# Fitting a minibinder to TabA

A tryptophan stood out at the binding site on TabA, a toxin-antitoxin biofilm protein from Eubacteriales. It lay on a strand, on a surface that mixed hydrophobic side chains with loops rich in charged residues. The binder was an 84-residue miniprotein. All structures and binding outcomes described here were computed, and none was measured.

Target sequence: MIMDKLEHFRYYQRCVPELWDAVRFVERVEKERLPAGRYPVGKGFAFVQEGQTRSFEEADFETHDKYLDVQILLEGSEMWEYADKADLTVKTPYDPDTDIEWLTGQGDRIQMKPGMFYLVYPTDGHKPCCHERIPSSYRKVVVKIKIDKLLHGVNTGRSGMQHRRISW

Starting binder: MVSADEIMRRDPGVRRLIEKQIRRNGVGEPRRIFVVVEENGLLLAVETDDGPRFVLLPASQGSAEDHALFKRLLAEARRLAAAQ

Predicted starting complex, target first:
Amino acid sequence: MIMDKLEHFRYYQRCVPELWDAVRFVERVEKERLPAGRYPVGKGFAFVQEGQTRSFEEADFETHDKYLDVQILLEGSEMWEYADKADLTVKTPYDPDTDIEWLTGQGDRIQMKPGMFYLVYPTDGHKPCCHERIPSSYRKVVVKIKIDKLLHGVNTGRSGMQHRRISW
Amino acid sequence: MVSADEIMRRDPGVRRLIEKQIRRNGVGEPRRIFVVVEENGLLLAVETDDGPRFVLLPASQGSAEDHALFKRLLAEARRLAAAQ
């Protein structure tokens, strides 16, 4: 998994070139004050979300197999919990229609601040939008980056940036 | 867009999921609730005294139990939309 300030995203662009699309979308969300909803972003999509956190005990770990999650806190506060999927127990088997597997276990609880992001791969179990004792409000962006094994595996046949950069 | 009234009447679990999500978004007292089916998610269109409000109901970021209720809601909303 990766966690950093969003302004540091360039450190990760070689590994996750689509992260640039997420950054540009966040700039648009902030400038235009986009409402809660679902939006196209690159070859994937994003949610703009608002709400209140839940306790860690009310949530389960989740993993995704078709998309990487980029979770970006814009306003307010939340915690999340991280664990390697191998250290978790499957609660509800993977559903390809929703791209979610649900798991139970224990991990490391991490505080988010506005302007931070975390990125999780299929092996990264995560519990987003949590609190320990006191609920908090949040506004955030969740970007779903489609996993293409030709781009992120042993096959590095991803084309150059020319056409995609021009379209942004 | 379909009314949530019959879905919520028939399925108390789904009713509780919708009401919880509306409360967490601070929307106020809903007059009517409609479901808008989106790819990989749902929007709730909530009529309030101050006009319509929209609440995202995501497929994830909760519990396995809430996710099961989400899938039931999605299936019902699709069936009702197809009947129109």

In the starting model, the binder's third helix set A64 and H67 against that tryptophan, target W102. The preceding loop ran past target R54, D60 and E62, while binder L56, on the third strand, rested on target F47 and Q49. Each variant was built on the best design so far, the incumbent, and compared with it. All changes are in the binder.

## 1. L56R

The L56R variant was predicted to bind more weakly than the incumbent. The arginine left target F47 and Q49 and only grazed A36 and G37, and the binder shifted its pose. A long, charged side chain was probably a poor substitute for leucine against an aromatic ring.

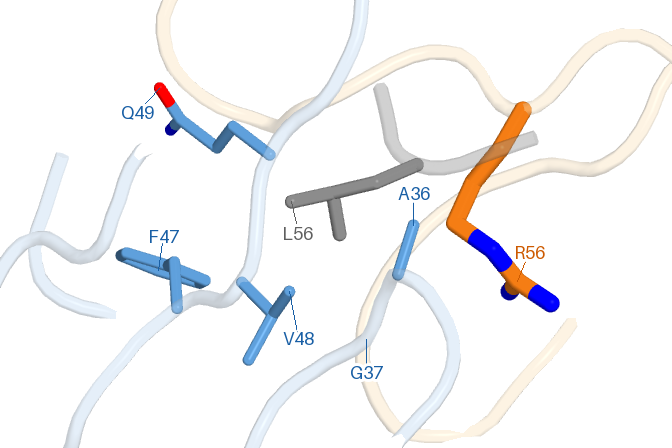
L56R beside target A36, G37, F47 and Q49, with the old side chain gray, the new one orange and target residues blue. In every panel, a dashed line is a polar contact in that particular model; the text goes by what most predictions agree on, which may be fewer bonds.

## 2. N25D and H67M

For predicted binding, N25D with H67M was harmful. Position 25, in the second helix, skimmed target E50 either way. H67 had hydrogen-bonded to target T98 and nestled against T98, I100 and W102; methionine kept only W102, and the pose moved. Losing histidine's polar ring is a plausible cause, though neither change was tested alone.

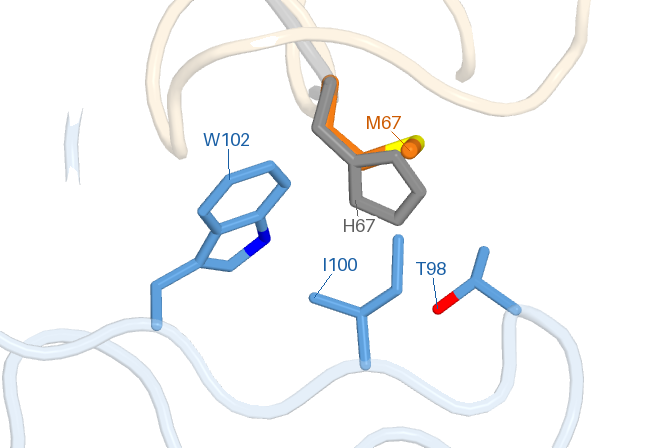
H67M with target T98, I100 and W102.

## 3. Q61Y

With Q61Y, the binder was a weaker predicted hit. In the loop, Q61 had made backbone hydrogen bonds to target R54 and E62 and touched P128. Tyrosine merely brushed R54 and W102, perhaps because its ring could not settle where glutamine had.

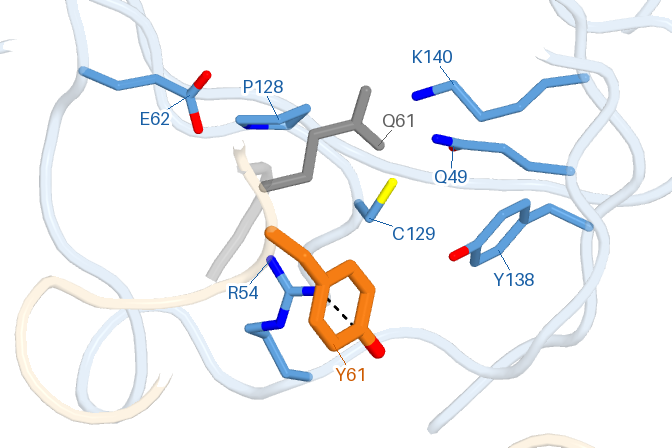
Q61Y with target R54, E62, P128 and their neighbors.

## 4. F54P

F54P tightened the modelled grip and became the incumbent. Neither residue at this third-strand position made steady contact with TabA, so the effect was presumably indirect, perhaps through proline's restricted backbone. Further along the strand, binder L56 gained target G37 and binder P58 reached target F47, although binder S60 and Q61 gave up contacts.

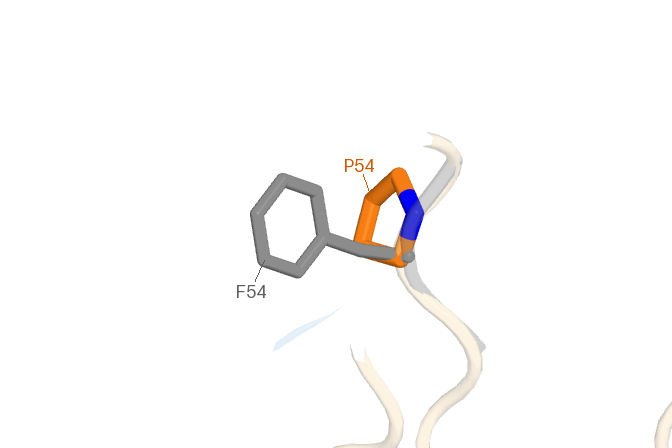
F54P, with no target residue close enough to be drawn.

## 5. S60H and G62T

The variant carrying S60H and G62T was expected to bind far more weakly. Histidine replaced a small loop serine and reached target H64, T98, I100 and K144. Threonine met target R54 and W102, but glycine's backbone-to-backbone hydrogen bond with target D60 disappeared. The added contacts evidently could not compensate for disturbing this loop.

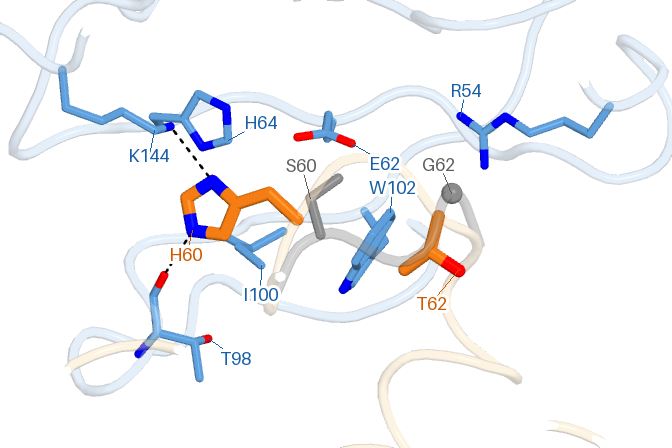
S60H and G62T with target R54, H64, T98, I100, W102 and K144.

## 6. Q61H

Q61H was detrimental to predicted binding. Glutamine now only skirted target R54 and W102, whereas histidine made a backbone hydrogen bond to R54. Elsewhere, however, hydrogen bonds were lost from binder E39 to target R38 and from binder H67 to target W102, which may have outweighed the gain.

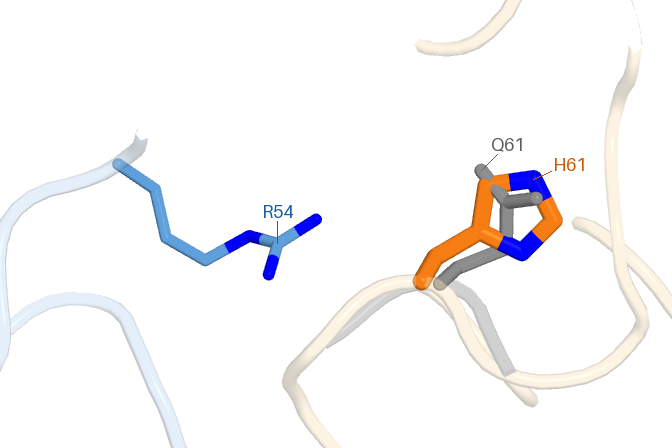
Q61H beside target R54.

## 7. N25L and E39L

Together, N25L and E39L gave a weaker hit in the model. L25 leaned on target E50. L39, in a loop, stayed against target R38 but could not form glutamate's salt bridge. Binder P58 also left target F47, so the lost charge pair was only one possible cause.

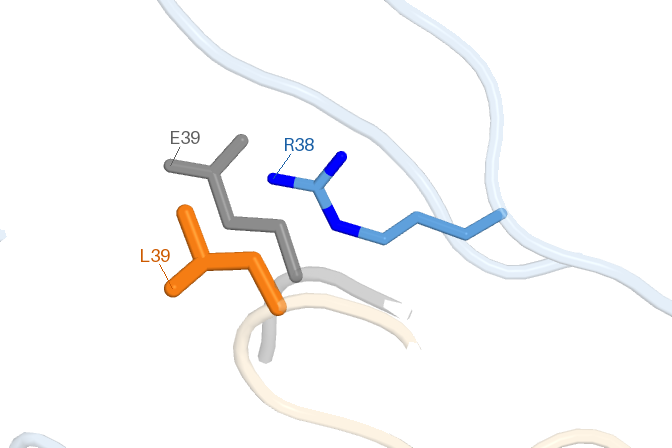
E39L beside target R38.

## 8. E65D

E65D left the computed grip about as it was, and the incumbent stayed. In the third helix, E65 had formed a salt bridge with target K91 while lying near the like-charged D60. The shorter aspartate engaged neither, so the lost attraction and relieved repulsion may have cancelled.

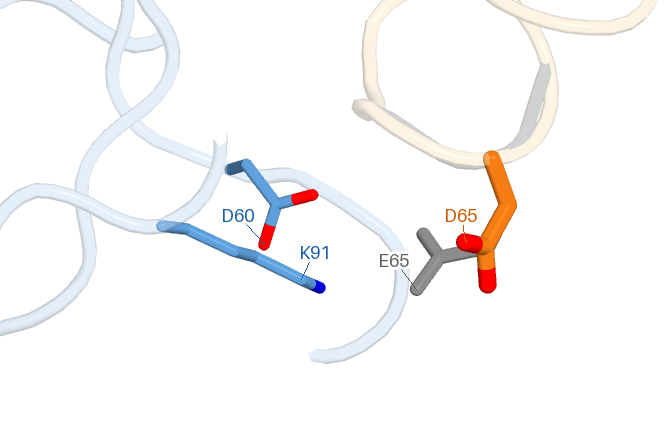
E65D with target D60 and K91.

## 9. Q61T and A64W

The Q61T and A64W variant was predicted to bind on par with the incumbent and was not kept. T61 made a backbone hydrogen bond to target R54. W64 preserved alanine's contacts with target D60, K91 and W102 and added T92. There was apparently room for a large ring, but the pair brought no net benefit.

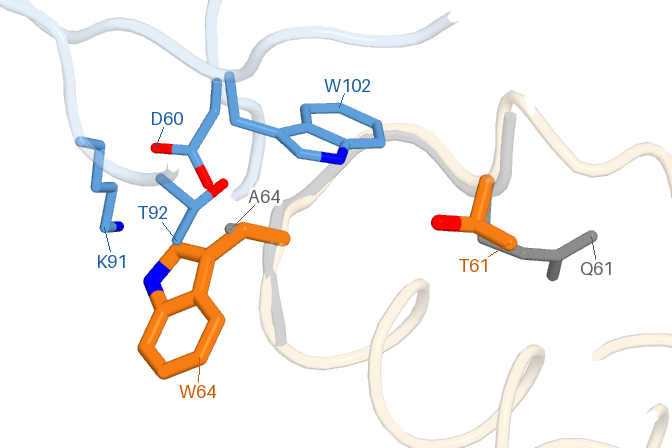
A64W and Q61T with target D60, K91, T92 and W102.

## 10. L56K

L56K was severely harmful to predicted binding. Leucine had covered target G37 and F47; with lysine, the complex could not be modelled reliably, so no new contacts could be read. As with arginine, a charge seemed unwelcome on this patch.

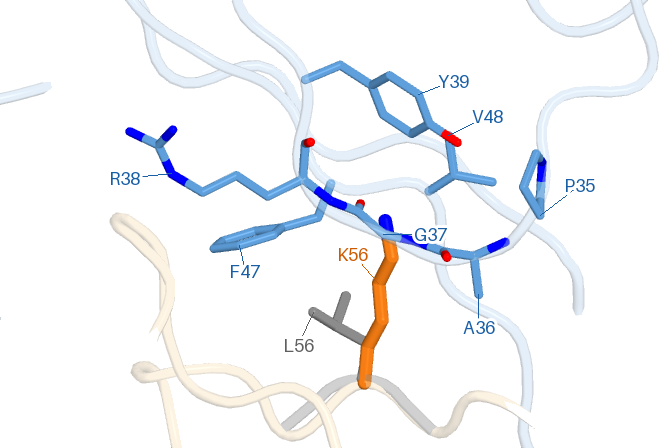
L56K laid onto the earlier design's pose, near target G37, R38 and F47.

## 11. G62V

G62V made the binder a much weaker predicted hit. Valine lost the backbone hydrogen bond with target D60 and only glanced off R54, A59, D60 and W102. Threonine had lost the same bond, suggesting that the loop needs a conformation open to glycine but awkward for branched residues.

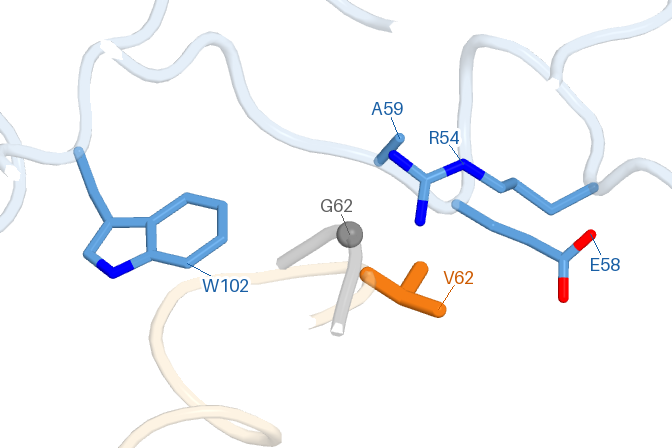
G62V with target R54, E58, A59 and W102.

## 12. L56P and Q61S

L56P with Q61S loosened the modelled grip. Proline touched target A36 instead of G37 and F47, while serine made a backbone hydrogen bond to target R54. Leaving F47 was the likelier problem, given the other variants at position 56, but the pairing prevents a firm assignment.

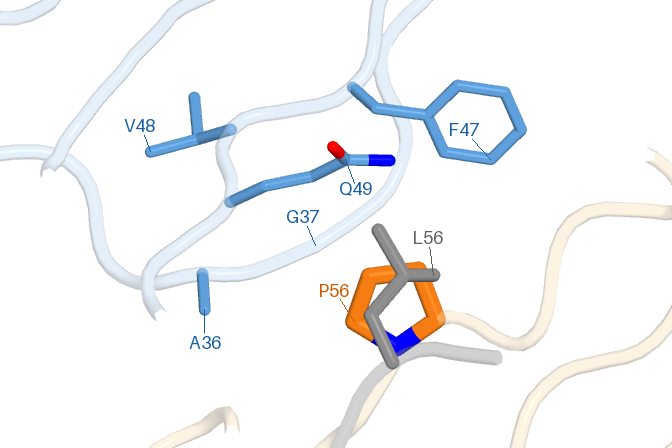
L56P with target A36, G37, F47, V48 and Q49.

## 13. S63N and L74K

The variant with S63N and L74K was predicted to bind more strongly and became the incumbent. Loop residue S63 had hardly engaged TabA; asparagine hydrogen-bonded to the backbone of target E58 and lay against A59 and D60. Position 74, in the third helix, had no steady contact before or after. The amide offers the visible explanation, though lysine may have contributed indirectly.

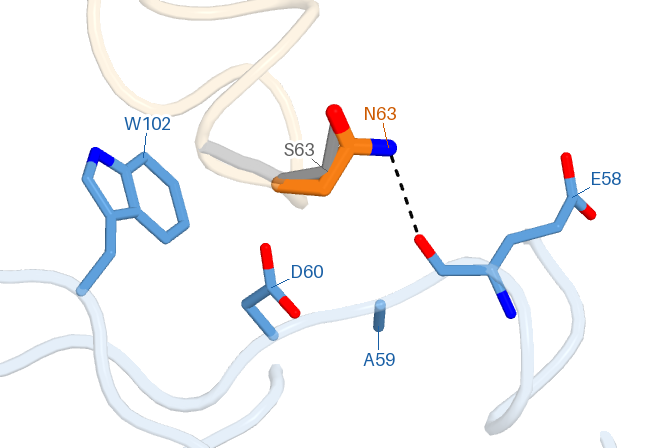
S63N with target E58, A59, D60 and W102.

## 14. G41A and Q61H

G41A with Q61H was beneficial for predicted binding, and both were carried forward. On the second strand, alanine's methyl group reached target F47, where glycine had made no steady contact. H61 only brushed target R54 and W102, losing the backbone bond to R54 that glutamine had in the incumbent. Q61H alone had hurt earlier, which points toward alanine, but the background had since changed.

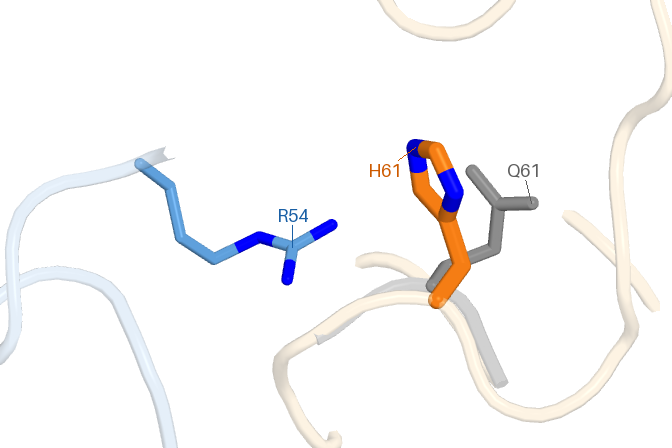
Q61H next to target R54.

## 15. L56H

With L56H, the binder was a far weaker computed hit. Histidine touched target G37 and F47 just as leucine had, so the local contacts did not explain the drop. A flat, polar ring may fit this patch less well than leucine's branched hydrocarbon.

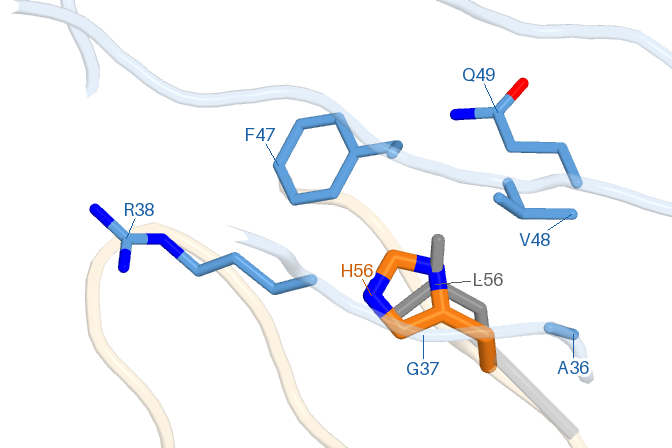
L56H with target G37, F47 and surrounding residues.

## 16. A41V and N63R

A41V and N63R together greatly loosened the predicted grip. Valine touched target R38 as well as F47, while binder P58 lost F47, possibly through crowding. Arginine lay along target E58 and A59 without asparagine's hydrogen bond to the E58 backbone. Either change could have been responsible.

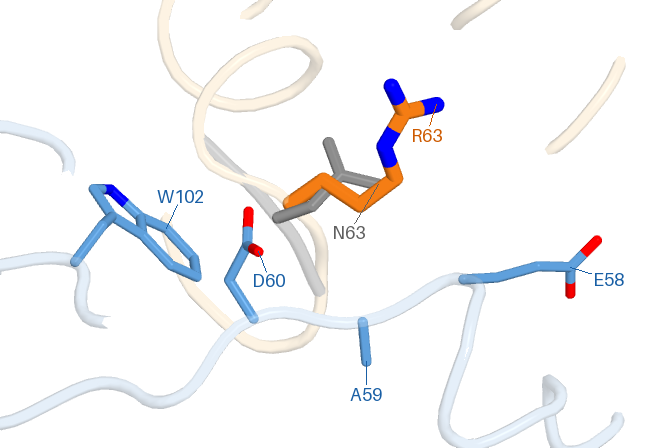
N63R with target E58, A59, D60 and W102.

## 17. S60V

The S60V variant was expected to bind more weakly than the incumbent. Valine kept serine's contact with target I100 and added H64, but binder H67 lost its hydrogen bond to target W102. That bond had also vanished in the variant with histidine here, hinting that extra bulk unsettles the nearby helix.

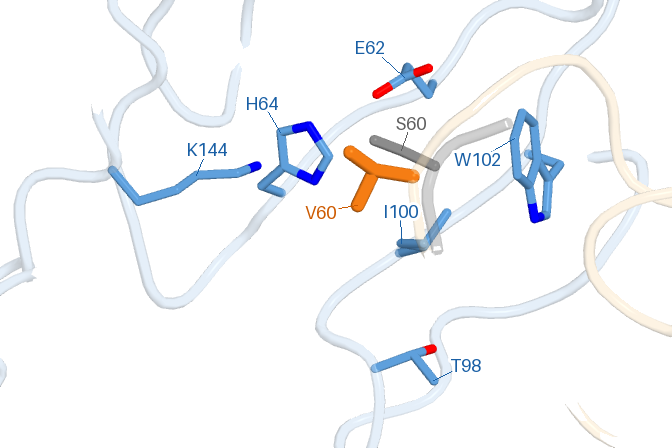
S60V with target H64, I100, W102 and their neighbors.

## The best design

Variant 14 was the best overall, carrying G41A, F54P, Q61H, S63N and L74K. It was predicted to bind far better than the starting design, with a confidently modelled interface.

Final binder: MVSADEIMRRDPGVRRLIEKQIRRNGVGEPRRIFVVVEENALLLAVETDDGPRPVLLPASHGNAEDHALFKRLKAEARRLAAAQ

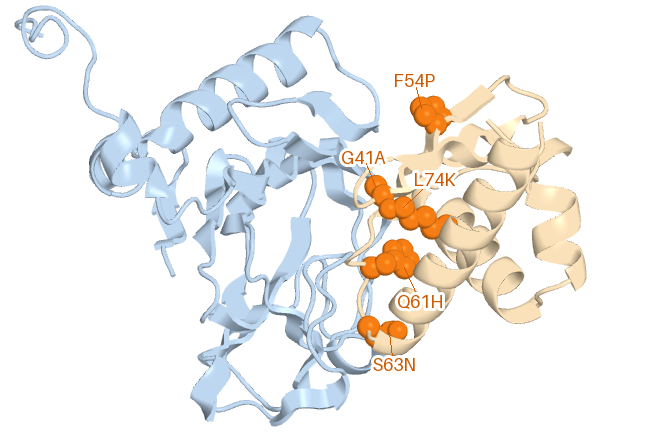
The final complex, with the target pale blue, the binder pale orange and side chains that differ from the start as orange spheres.

## What TabA wants from a binder

The predictions favored nonpolar cover for target F47, supplied by binder A41, L56 and P58. Leucine at 56 was the clearest preference, since every variant replacing it, whether with a charged residue, histidine or proline, fared worse. Proline at binder position 54 helped without steady contact of its own.

In the binder's loop, the models favored a small serine at 60, glycine at 62 for the backbone bond to target D60, and probably asparagine at 63 for the backbone of target E58. Larger or branched residues at 60 and 62 are best avoided, as is the combination of valine at 41 and arginine at 63. Position 61 showed no consistent preference.

Binder H67 appeared to anchor the third helix, its polar ring hydrogen-bonding to target T98 and W102 while resting against I100. Salt bridges from binder E39 to target R38, R24 to target E58 and K71 to target D95 completed the interface, though none was shown to be essential. Binder positions 64 and 65 were more forgiving. Overall, the predictions favored close fit and preserved backbone hydrogen bonds over added bulk.